Reworking a minibinder against Lipomyces CNL1

The target was CNL1, a subunit of biogenesis of lysosome-related organelles complex 1 from the yeast Lipomyces, though the sequence used may cover only part of the protein.

Target sequence: MLAQDNNELLIPPVVTMPSVTPPPPPSDPPTQLDVDRALLYKNMVESSLSVARCHATAEDVASAATYYVRVRQRYEQSLGLGDITLADAVREFRQYFHDLNDKIDRMDRRITTMDRRITTMDQRISGKIDRLEEQMIRQVDTTSVLVQNSVAGMDSMLQTSRQQAINLTVSDREATGPEQRYHF

The site was mostly helical, taking in the target's stretches from Ala58 to Gln73 and from Leu86 to Asp108, plus a loop around Cys54. The binder was a small helical protein of 93 residues.

Starting design: MKSVREIAEEFVEWIDELEERVKRGEMSIEEAFLRMARAFGESKNRLSVEELRELRRLMREMRGESPLKEMADVLLSIVRIEKAREDEERVLR

The two are predicted to dock like this:
Amino acid sequence: MLAQDNNELLIPPVVTMPSVTPPPPPSDPPTQLDVDRALLYKNMVESSLSVARCHATAEDVASAATYYVRVRQRYEQSLGLGDITLADAVREFRQYFHDLNDKIDRMDRRITTMDRRITTMDQRISGKIDRLEEQMIRQVDTTSVLVQNSVAGMDSMLQTSRQQAINLTVSDREATGPEQRYHF
Amino acid sequence: MKSVREIAEEFVEWIDELEERVKRGEMSIEEAFLRMARAFGESKNRLSVEELRELRRLMREMRGESPLKEMADVLLSIVRIEKAREDEERVLR
Repeated sequence: MLAQDNNELLIPPVVTMPSVTPPPPPSDPPTQLDVDRALLYKNMVESSLSVARCHATAEDVASAATYYVRVRQRYEQSLGLGDITLADAVREFRQYFHDLNDKIDRMDRRITTMDRRITTMDQRISGKIDRLEEQMIRQVDTTSVLVQNSVAGMDSMLQTSRQQAINLTVSDREATGPEQRYHF
Repeated sequence: MKSVREIAEEFVEWIDELEERVKRGEMSIEEAFLRMARAFGESKNRLSVEELRELRRLMREMRGESPLKEMADVLLSIVRIEKAREDEERVLR
């Protein structure tokens, strides 16, 4: 029997996405379950086209689709169904690509809509950041003025206190007024 | 160097060669699909999103009733999405 050759020829592709697990290798000959698993895998890879972090590549889509076609062909051969003509194979692939293109066009429209929403959100966030930065600058300026005024006031009080201390030293012989103080 | 139209013409000639091999039974249609996916996937490294959009448009003009060129249309749409996503990831990082 040709089980080893069929198994070696029918190796499920590993796609670049960690979230989509390839099916186990098919039986020789493949069963209906093997065909169903291959179809599910193909559909999962196609659905992953829109996943931003780990989306499927063109090669991933082609690899999964090619695997499904090969598994199905071997299964159908095992049932004694005749080979399809090249014309019939071409017709089937044309319908598949038409359907896939419709799915991609729908995804592309959703992506375009989402991109517009993200751009709007970025503009909104950027505006809020700008306003916050302006507010922070004004707070720093206000704080800086308050600190400068406080320093100037403390310097004035220190000069007054020094003068009063000098006057007290002199007034052991000549009387002057009482001590004045600011506290920190 | 090469215009997008020149690139489109080169792809069309290459796909015509693949189509003849499929007709002669030298290659299965699914193998042609995989080879085209690889070739267009590599083009993303040399072309911008806008250039990929233009490439798709030009190849549609040249497509006629060729089934492999219909495959090319789908593949270029996927490759453009890949490129757009990669560009967005660079901006967000």

Nothing here was measured, and every structure and outcome is a computed prediction. Each candidate carried one or two swaps in the binder and was compared with the baseline, the best design up to that point.

1. For p.Phe33Lys, the predicted binding outlook was strongly negative. Phe33, on the binder's second helix, had rested against target Ala62, Phe93, Tyr96 and Phe97. With lysine the complex could not be modelled reliably, probably because a charged amine is costly to bury among aromatic rings.

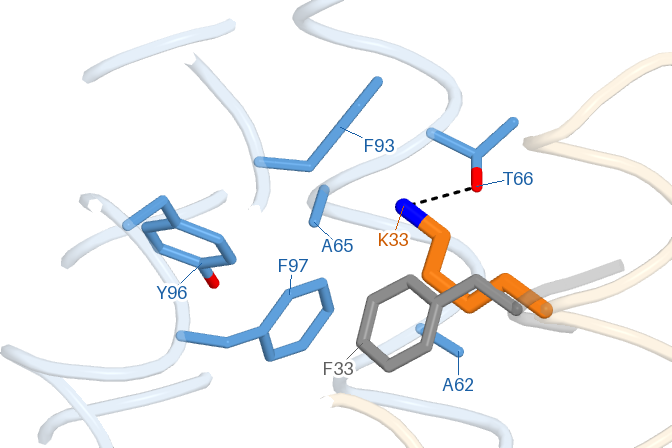
The p.Phe33Lys swap near target Ala62, Phe93, Tyr96 and Phe97, with the old side chain gray, the new one orange and target residues blue. In every panel, a dashed line is a polar contact in that particular model; the discussion ignores those that don't recur across predictions.

2. With p.Glu30Met + p.Glu70Asp, predicted binding suffered. Met30 kept glutamate's packing against target Thr66 and Phe93 and added Ala65 and Val69, but the hydrogen bond from the binder's backbone to Thr66 disappeared. On the fourth helix, the shorter Asp70 still formed a salt bridge with target Arg94 but no longer lay against it. Binder Glu65 gained a bridge to that arginine, while binder Met71 left target Phe93. Either swap could have been responsible.

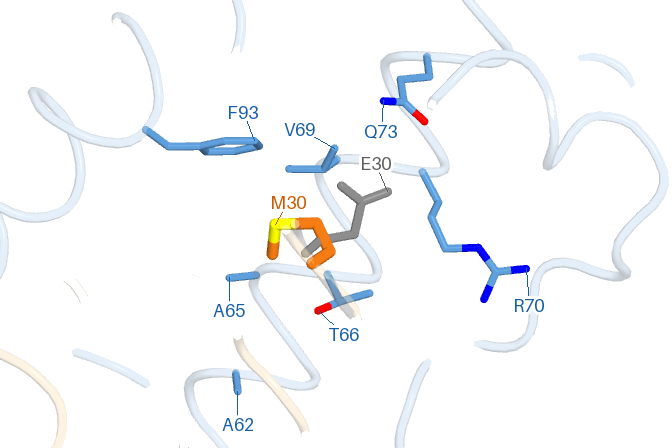
The p.Glu30Met swap beside target Ala65, Thr66, Val69 and Phe93.

3. The p.Arg38Glu + p.Glu70Asp candidate was predicted to bind much worse. Binder Arg38 had formed a salt bridge with target Glu59, and now no dependable pose emerged. Since Asp70 had been compatible with a pose in the previous candidate, I suspect the charge reversal, which would set acid against acid, though it was not tested alone.

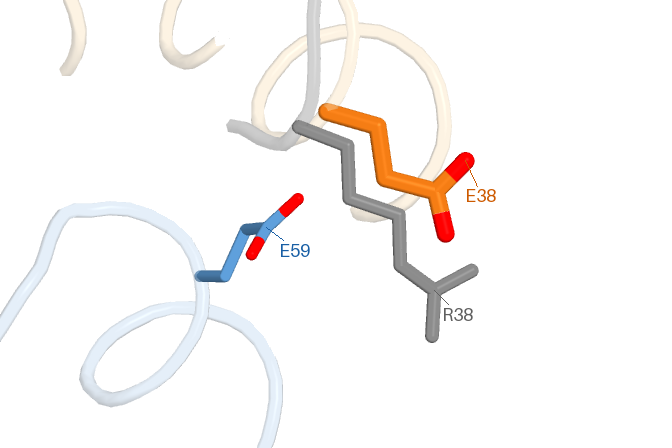
The p.Arg38Glu swap opposite target Glu59.

4. Relative to the baseline, p.Glu65Met made the modelled interaction weaker. Glu65, in a binder loop, had hydrogen-bonded through its backbone to target Arg94, whereas methionine made no lasting contact. Other contacts shifted too, with binder Ile29 trading target Phe93 for Leu86 and binder Phe33 leaving Tyr96. The acid may have helped hold the loop near the arginine.

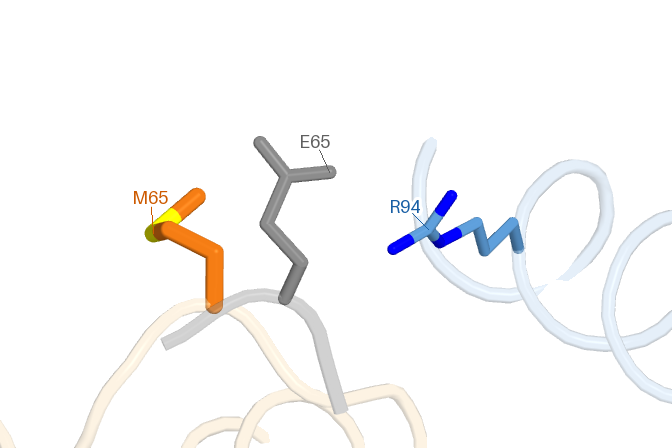
The p.Glu65Met swap near target Arg94.

5. The computed outcome of p.Ile29Arg was sharply negative for binding. Ile29, on the binder's second helix, had sat against target Val90 and Phe93, and the arginine variant found no convincing placement. That greasy patch presumably could not accommodate a long, charged side chain.

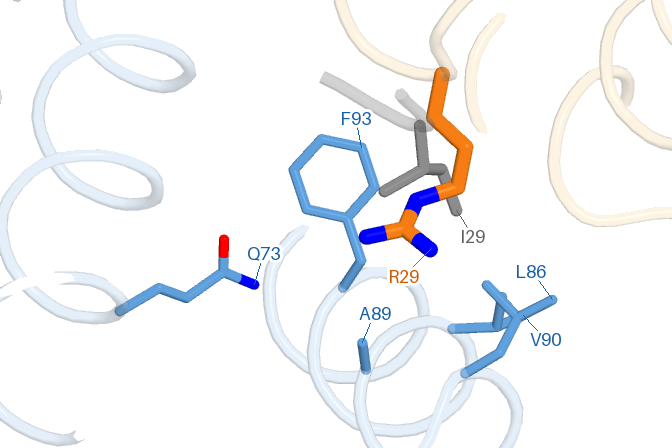
The p.Ile29Arg swap among target Leu86, Val90 and Phe93.

6. Adding p.Pro67Lys was expected to make binding far weaker. Pro67, at the start of the binder's fourth helix, had touched target Val90, and without it the pose became uncertain. Lysine would give up a compact nonpolar contact and bring positive charge near target Arg91 and Arg94. Proline's rigidity may also have mattered.

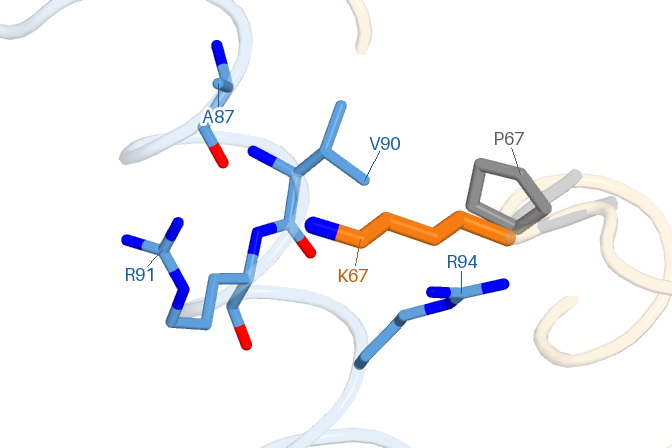
The p.Pro67Lys variant laid onto the earlier design's pose, near target Val90, Arg91 and Arg94.

7. For p.Glu82Gln + p.Arg85Lys, the predicted outlook was very poor. Both lay late in the binder's fourth helix. Gln82 stayed against target Thr57 but lost glutamate's hydrogen bond to the Ala58 backbone. Lys85 kept arginine's contact with target His55 and bonded to the backbone of Ser48, Leu49, Val51 and Cys54. Meanwhile the binder's second helix lost contacts with target Glu59, Thr66 and Tyr96. The new hydrogen bonds evidently did not compensate, though the blame could not be divided between the swaps.

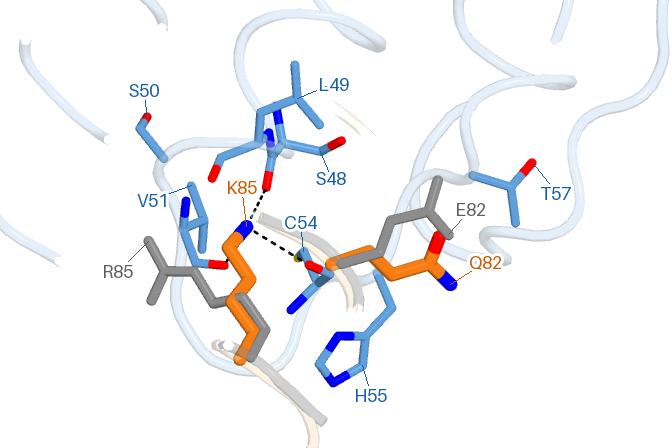
The p.Glu82Gln + p.Arg85Lys swaps, with the old binder laid onto the new pose, near target Ser48, Val51, Cys54, His55 and Thr57.

8. With p.Glu82Ala, predicted binding suffered badly. Alanine could not make glutamate's hydrogen bond to the backbone of target Ala58 and offered less surface to Thr57, and no reliable pose remained. Together with the glutamine result, this suggested that the carboxylate anchored this end of the binder by accepting a bond from a backbone amide.

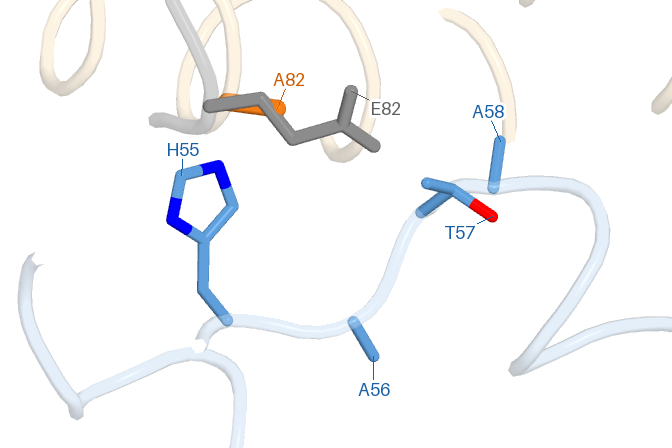
The p.Glu82Ala swap beside target Thr57 and Ala58.

9. The p.Arg85Gln candidate was predicted to bind the target better. Binder Arg85 had leaned on target His55, while glutamine only grazed Val51 and Ala52, so the contacts did not explain the gain. Perhaps a shorter, neutral side chain sat more easily by a loop carrying the target's Arg53. This became the baseline.

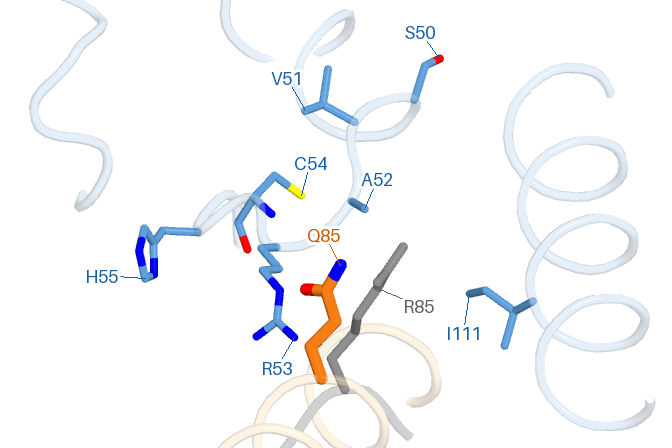
The p.Arg85Gln swap by target Val51, Ala52, Arg53 and His55.

10. Relative to that baseline, p.Arg21Thr made the modelled interaction neither stronger nor weaker. Neither residue at this position on the binder's first helix held a persistent contact with the target, which fitted the flat result. The swap was not kept.

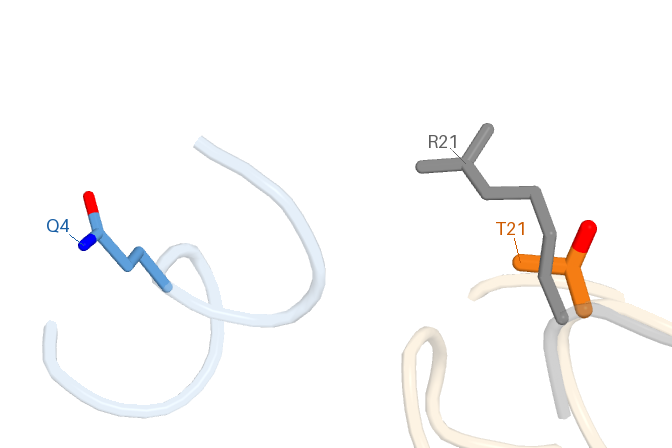
The p.Arg21Thr swap with target Gln4.

11. The computed outcome of p.Leu34Gln + p.Arg80Gln was heavily negative for binding. Binder Leu34 had covered target Ala62 and Ser63, and binder Arg80 had formed a salt bridge with target Asp108. The pair of glutamines gave no trustworthy pose. Lost nonpolar packing, lost charge pairing or both could have been the cause.

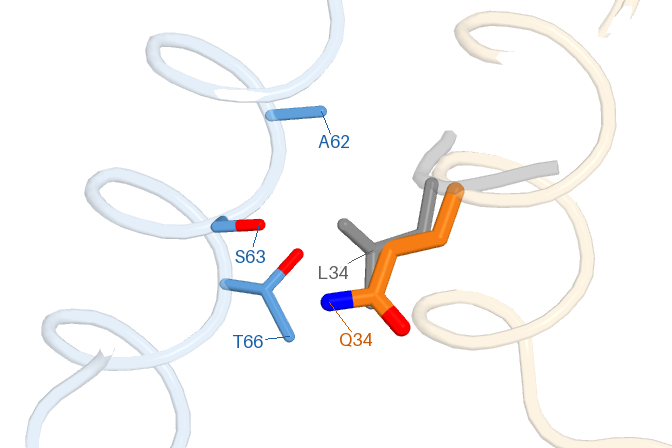
The p.Leu34Gln swap against target Ala62, Ser63 and Thr66.

12. Adding p.Phe33Leu + p.Ile81Lys was expected to make binding tighter. Leu33 kept contact with target Phe93 and Phe97, exchanging Ala62 and Tyr96 for Thr66. Binder Ile81 had only brushed target Ile104 and Met107, whereas Lys81 took over the Asp108 salt bridge from binder Arg80. Binder Ala37, Met71 and Leu75 gained packing against target Glu59, Arg94 and Phe97, respectively, although binder Glu31 lost its bridge to target Arg70. The smaller leucine may have let the helices settle closer, but this candidate could not separate the two effects. Both swaps joined Gln85 in the baseline.

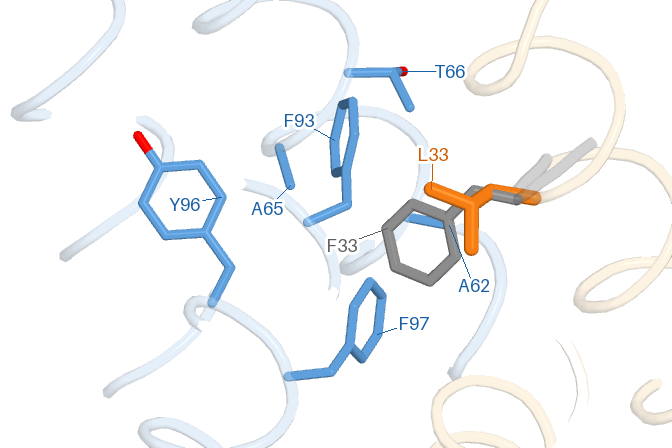
The p.Phe33Leu swap among target Ala62, Thr66, Phe93, Tyr96 and Phe97.

13. For p.Glu30Gly + p.Val74Ile, the predicted outlook was decidedly unfavorable. Binder Glu30 had lain against target Thr66, Arg70 and Phe93, while glycine scarcely reached Thr66. Binder Ile74 kept valine's contacts with target Phe97 and Asn101 and added Leu100. Glycine's lost packing and poor helix propensity offered a plausible explanation, though crowding by isoleucine could not be excluded.

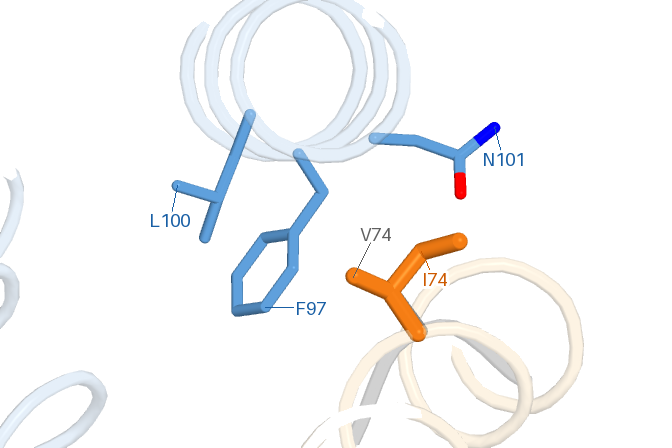
The p.Val74Ile swap facing target Phe97, Leu100 and Asn101.

14. With p.Leu33Phe + p.Gln85Lys, predicted binding fell steeply. In the current baseline, binder Gln85 nestled against target Arg53 and Cys54 and hydrogen-bonded to the Cys54 backbone. The double variant had no credible pose. Lysine might have been repelled by Arg53, but the ring restored beside target Phe93 and Phe97 was also a suspect.

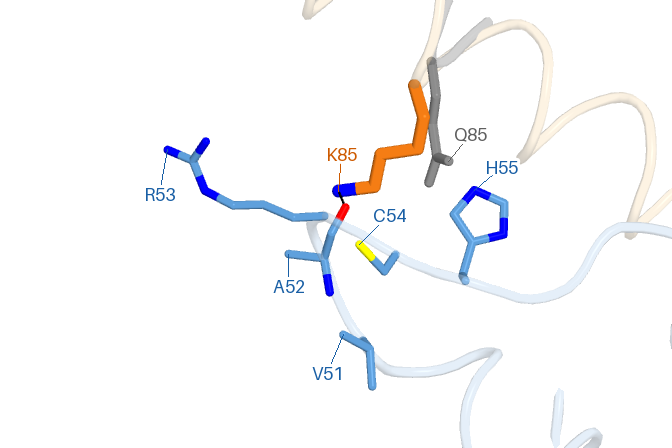
The p.Gln85Lys swap by target Arg53, Cys54 and His55.

15. The p.Ala37Met candidate was predicted to bind far worse. Ala37, on the binder's second helix, had fitted against target Ala58 and Glu59, and methionine left the docking unresolved. The helices probably approached too closely here for a long side chain.

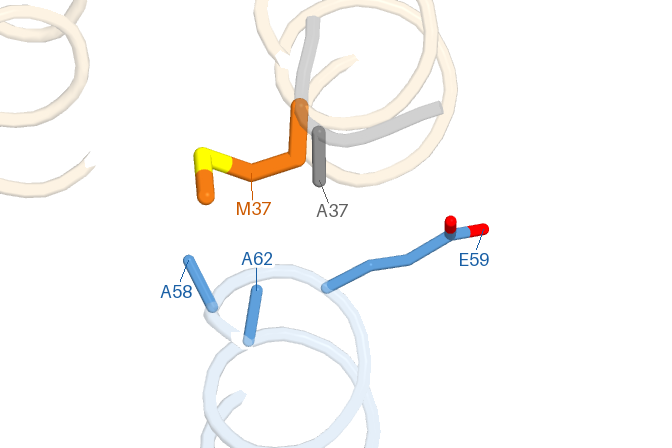
The p.Ala37Met swap opposite target Ala58, Glu59 and Ala62.

16. Relative to the baseline, p.Leu33Phe alone made the modelled interaction much weaker. The ring still met target Phe93 and Phe97 but touched Ala62 in place of Thr66, and binder Met71 lost contact with target Arg94. This isolated a preference for leucine, at least with Lys81 present, perhaps because the bulkier ring hindered neighboring packing.

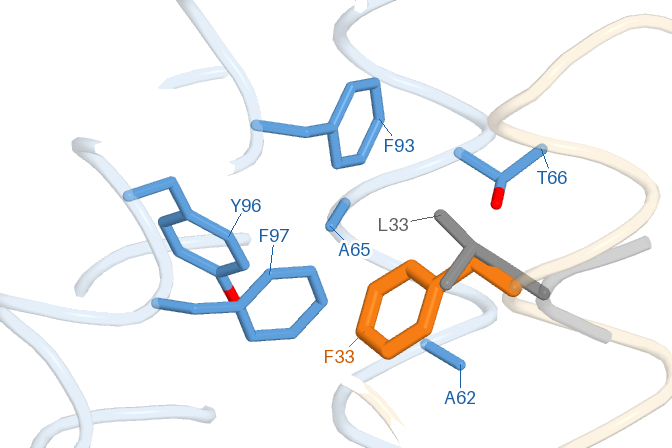
The p.Leu33Phe swap among target Ala62, Thr66, Phe93 and Phe97.

17. The computed outcome of p.Glu70Leu was strongly negative for binding. Leucine could not replace the salt bridge from binder Glu70 to target Arg94, and the model no longer settled on a pose. That charge pair appeared to be an important anchor.

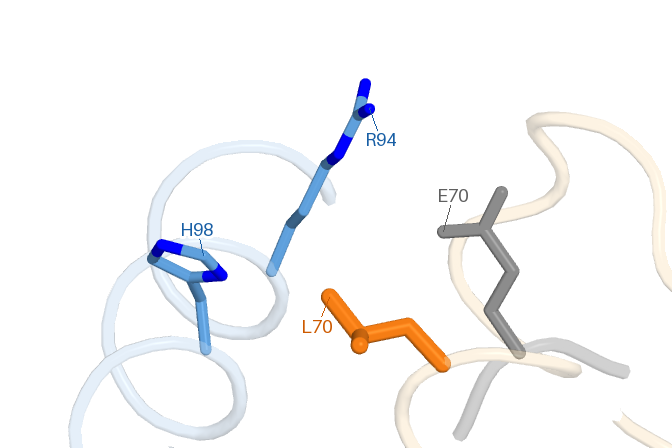
The p.Glu70Leu swap near target Arg94 and His98.

The best design overall was candidate 12, carrying p.Phe33Leu + p.Ile81Lys + p.Arg85Gln. It was predicted to bind better than the start, with a confidently modelled interface.

Final design: MKSVREIAEEFVEWIDELEERVKRGEMSIEEALLRMARAFGESKNRLSVEELRELRRLMREMRGESPLKEMADVLLSIVRKEKAQEDEERVLR

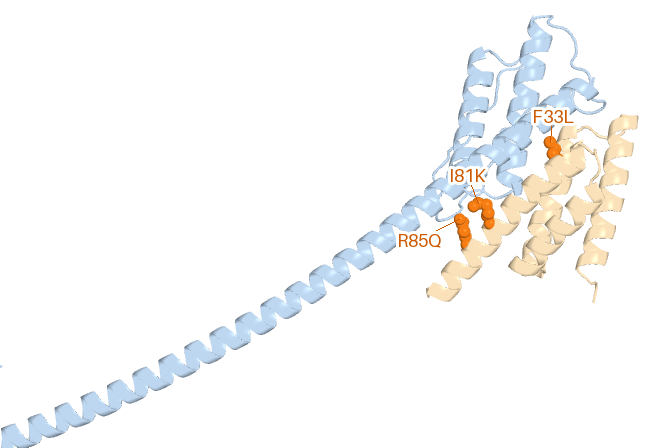
The whole final complex, with the target pale blue, the binder pale orange and the side chains that differ from the start as orange spheres.

For this target, the predictions favored a nonpolar center on the binder's second and fourth helices. Binder Ile29, Leu33, Pro67, Met71, Val74 and Leu75 covered target Val90, Phe93 and Phe97, with leucine preferred at 33 in the final setting. Binder Leu34, Ile78 and a small Ala37 met the neighboring surface around target Ala58 to Ser63.

Around that center, they favored complementary polar groups: binder Glu70 for target Arg94, Glu82 for the Ala58 backbone, and neutral Gln85 by the Cys54 loop. Binder Arg38 opposite target Glu59, Lys81 opposite Asp108 and Glu30 against Thr66 also belonged to the best design, although none was tested alone. The predictions argued against positive charge at binder positions 29, 33 and 67, bulk at 37, and nonpolar replacements for the acids at 65, 70 and 82.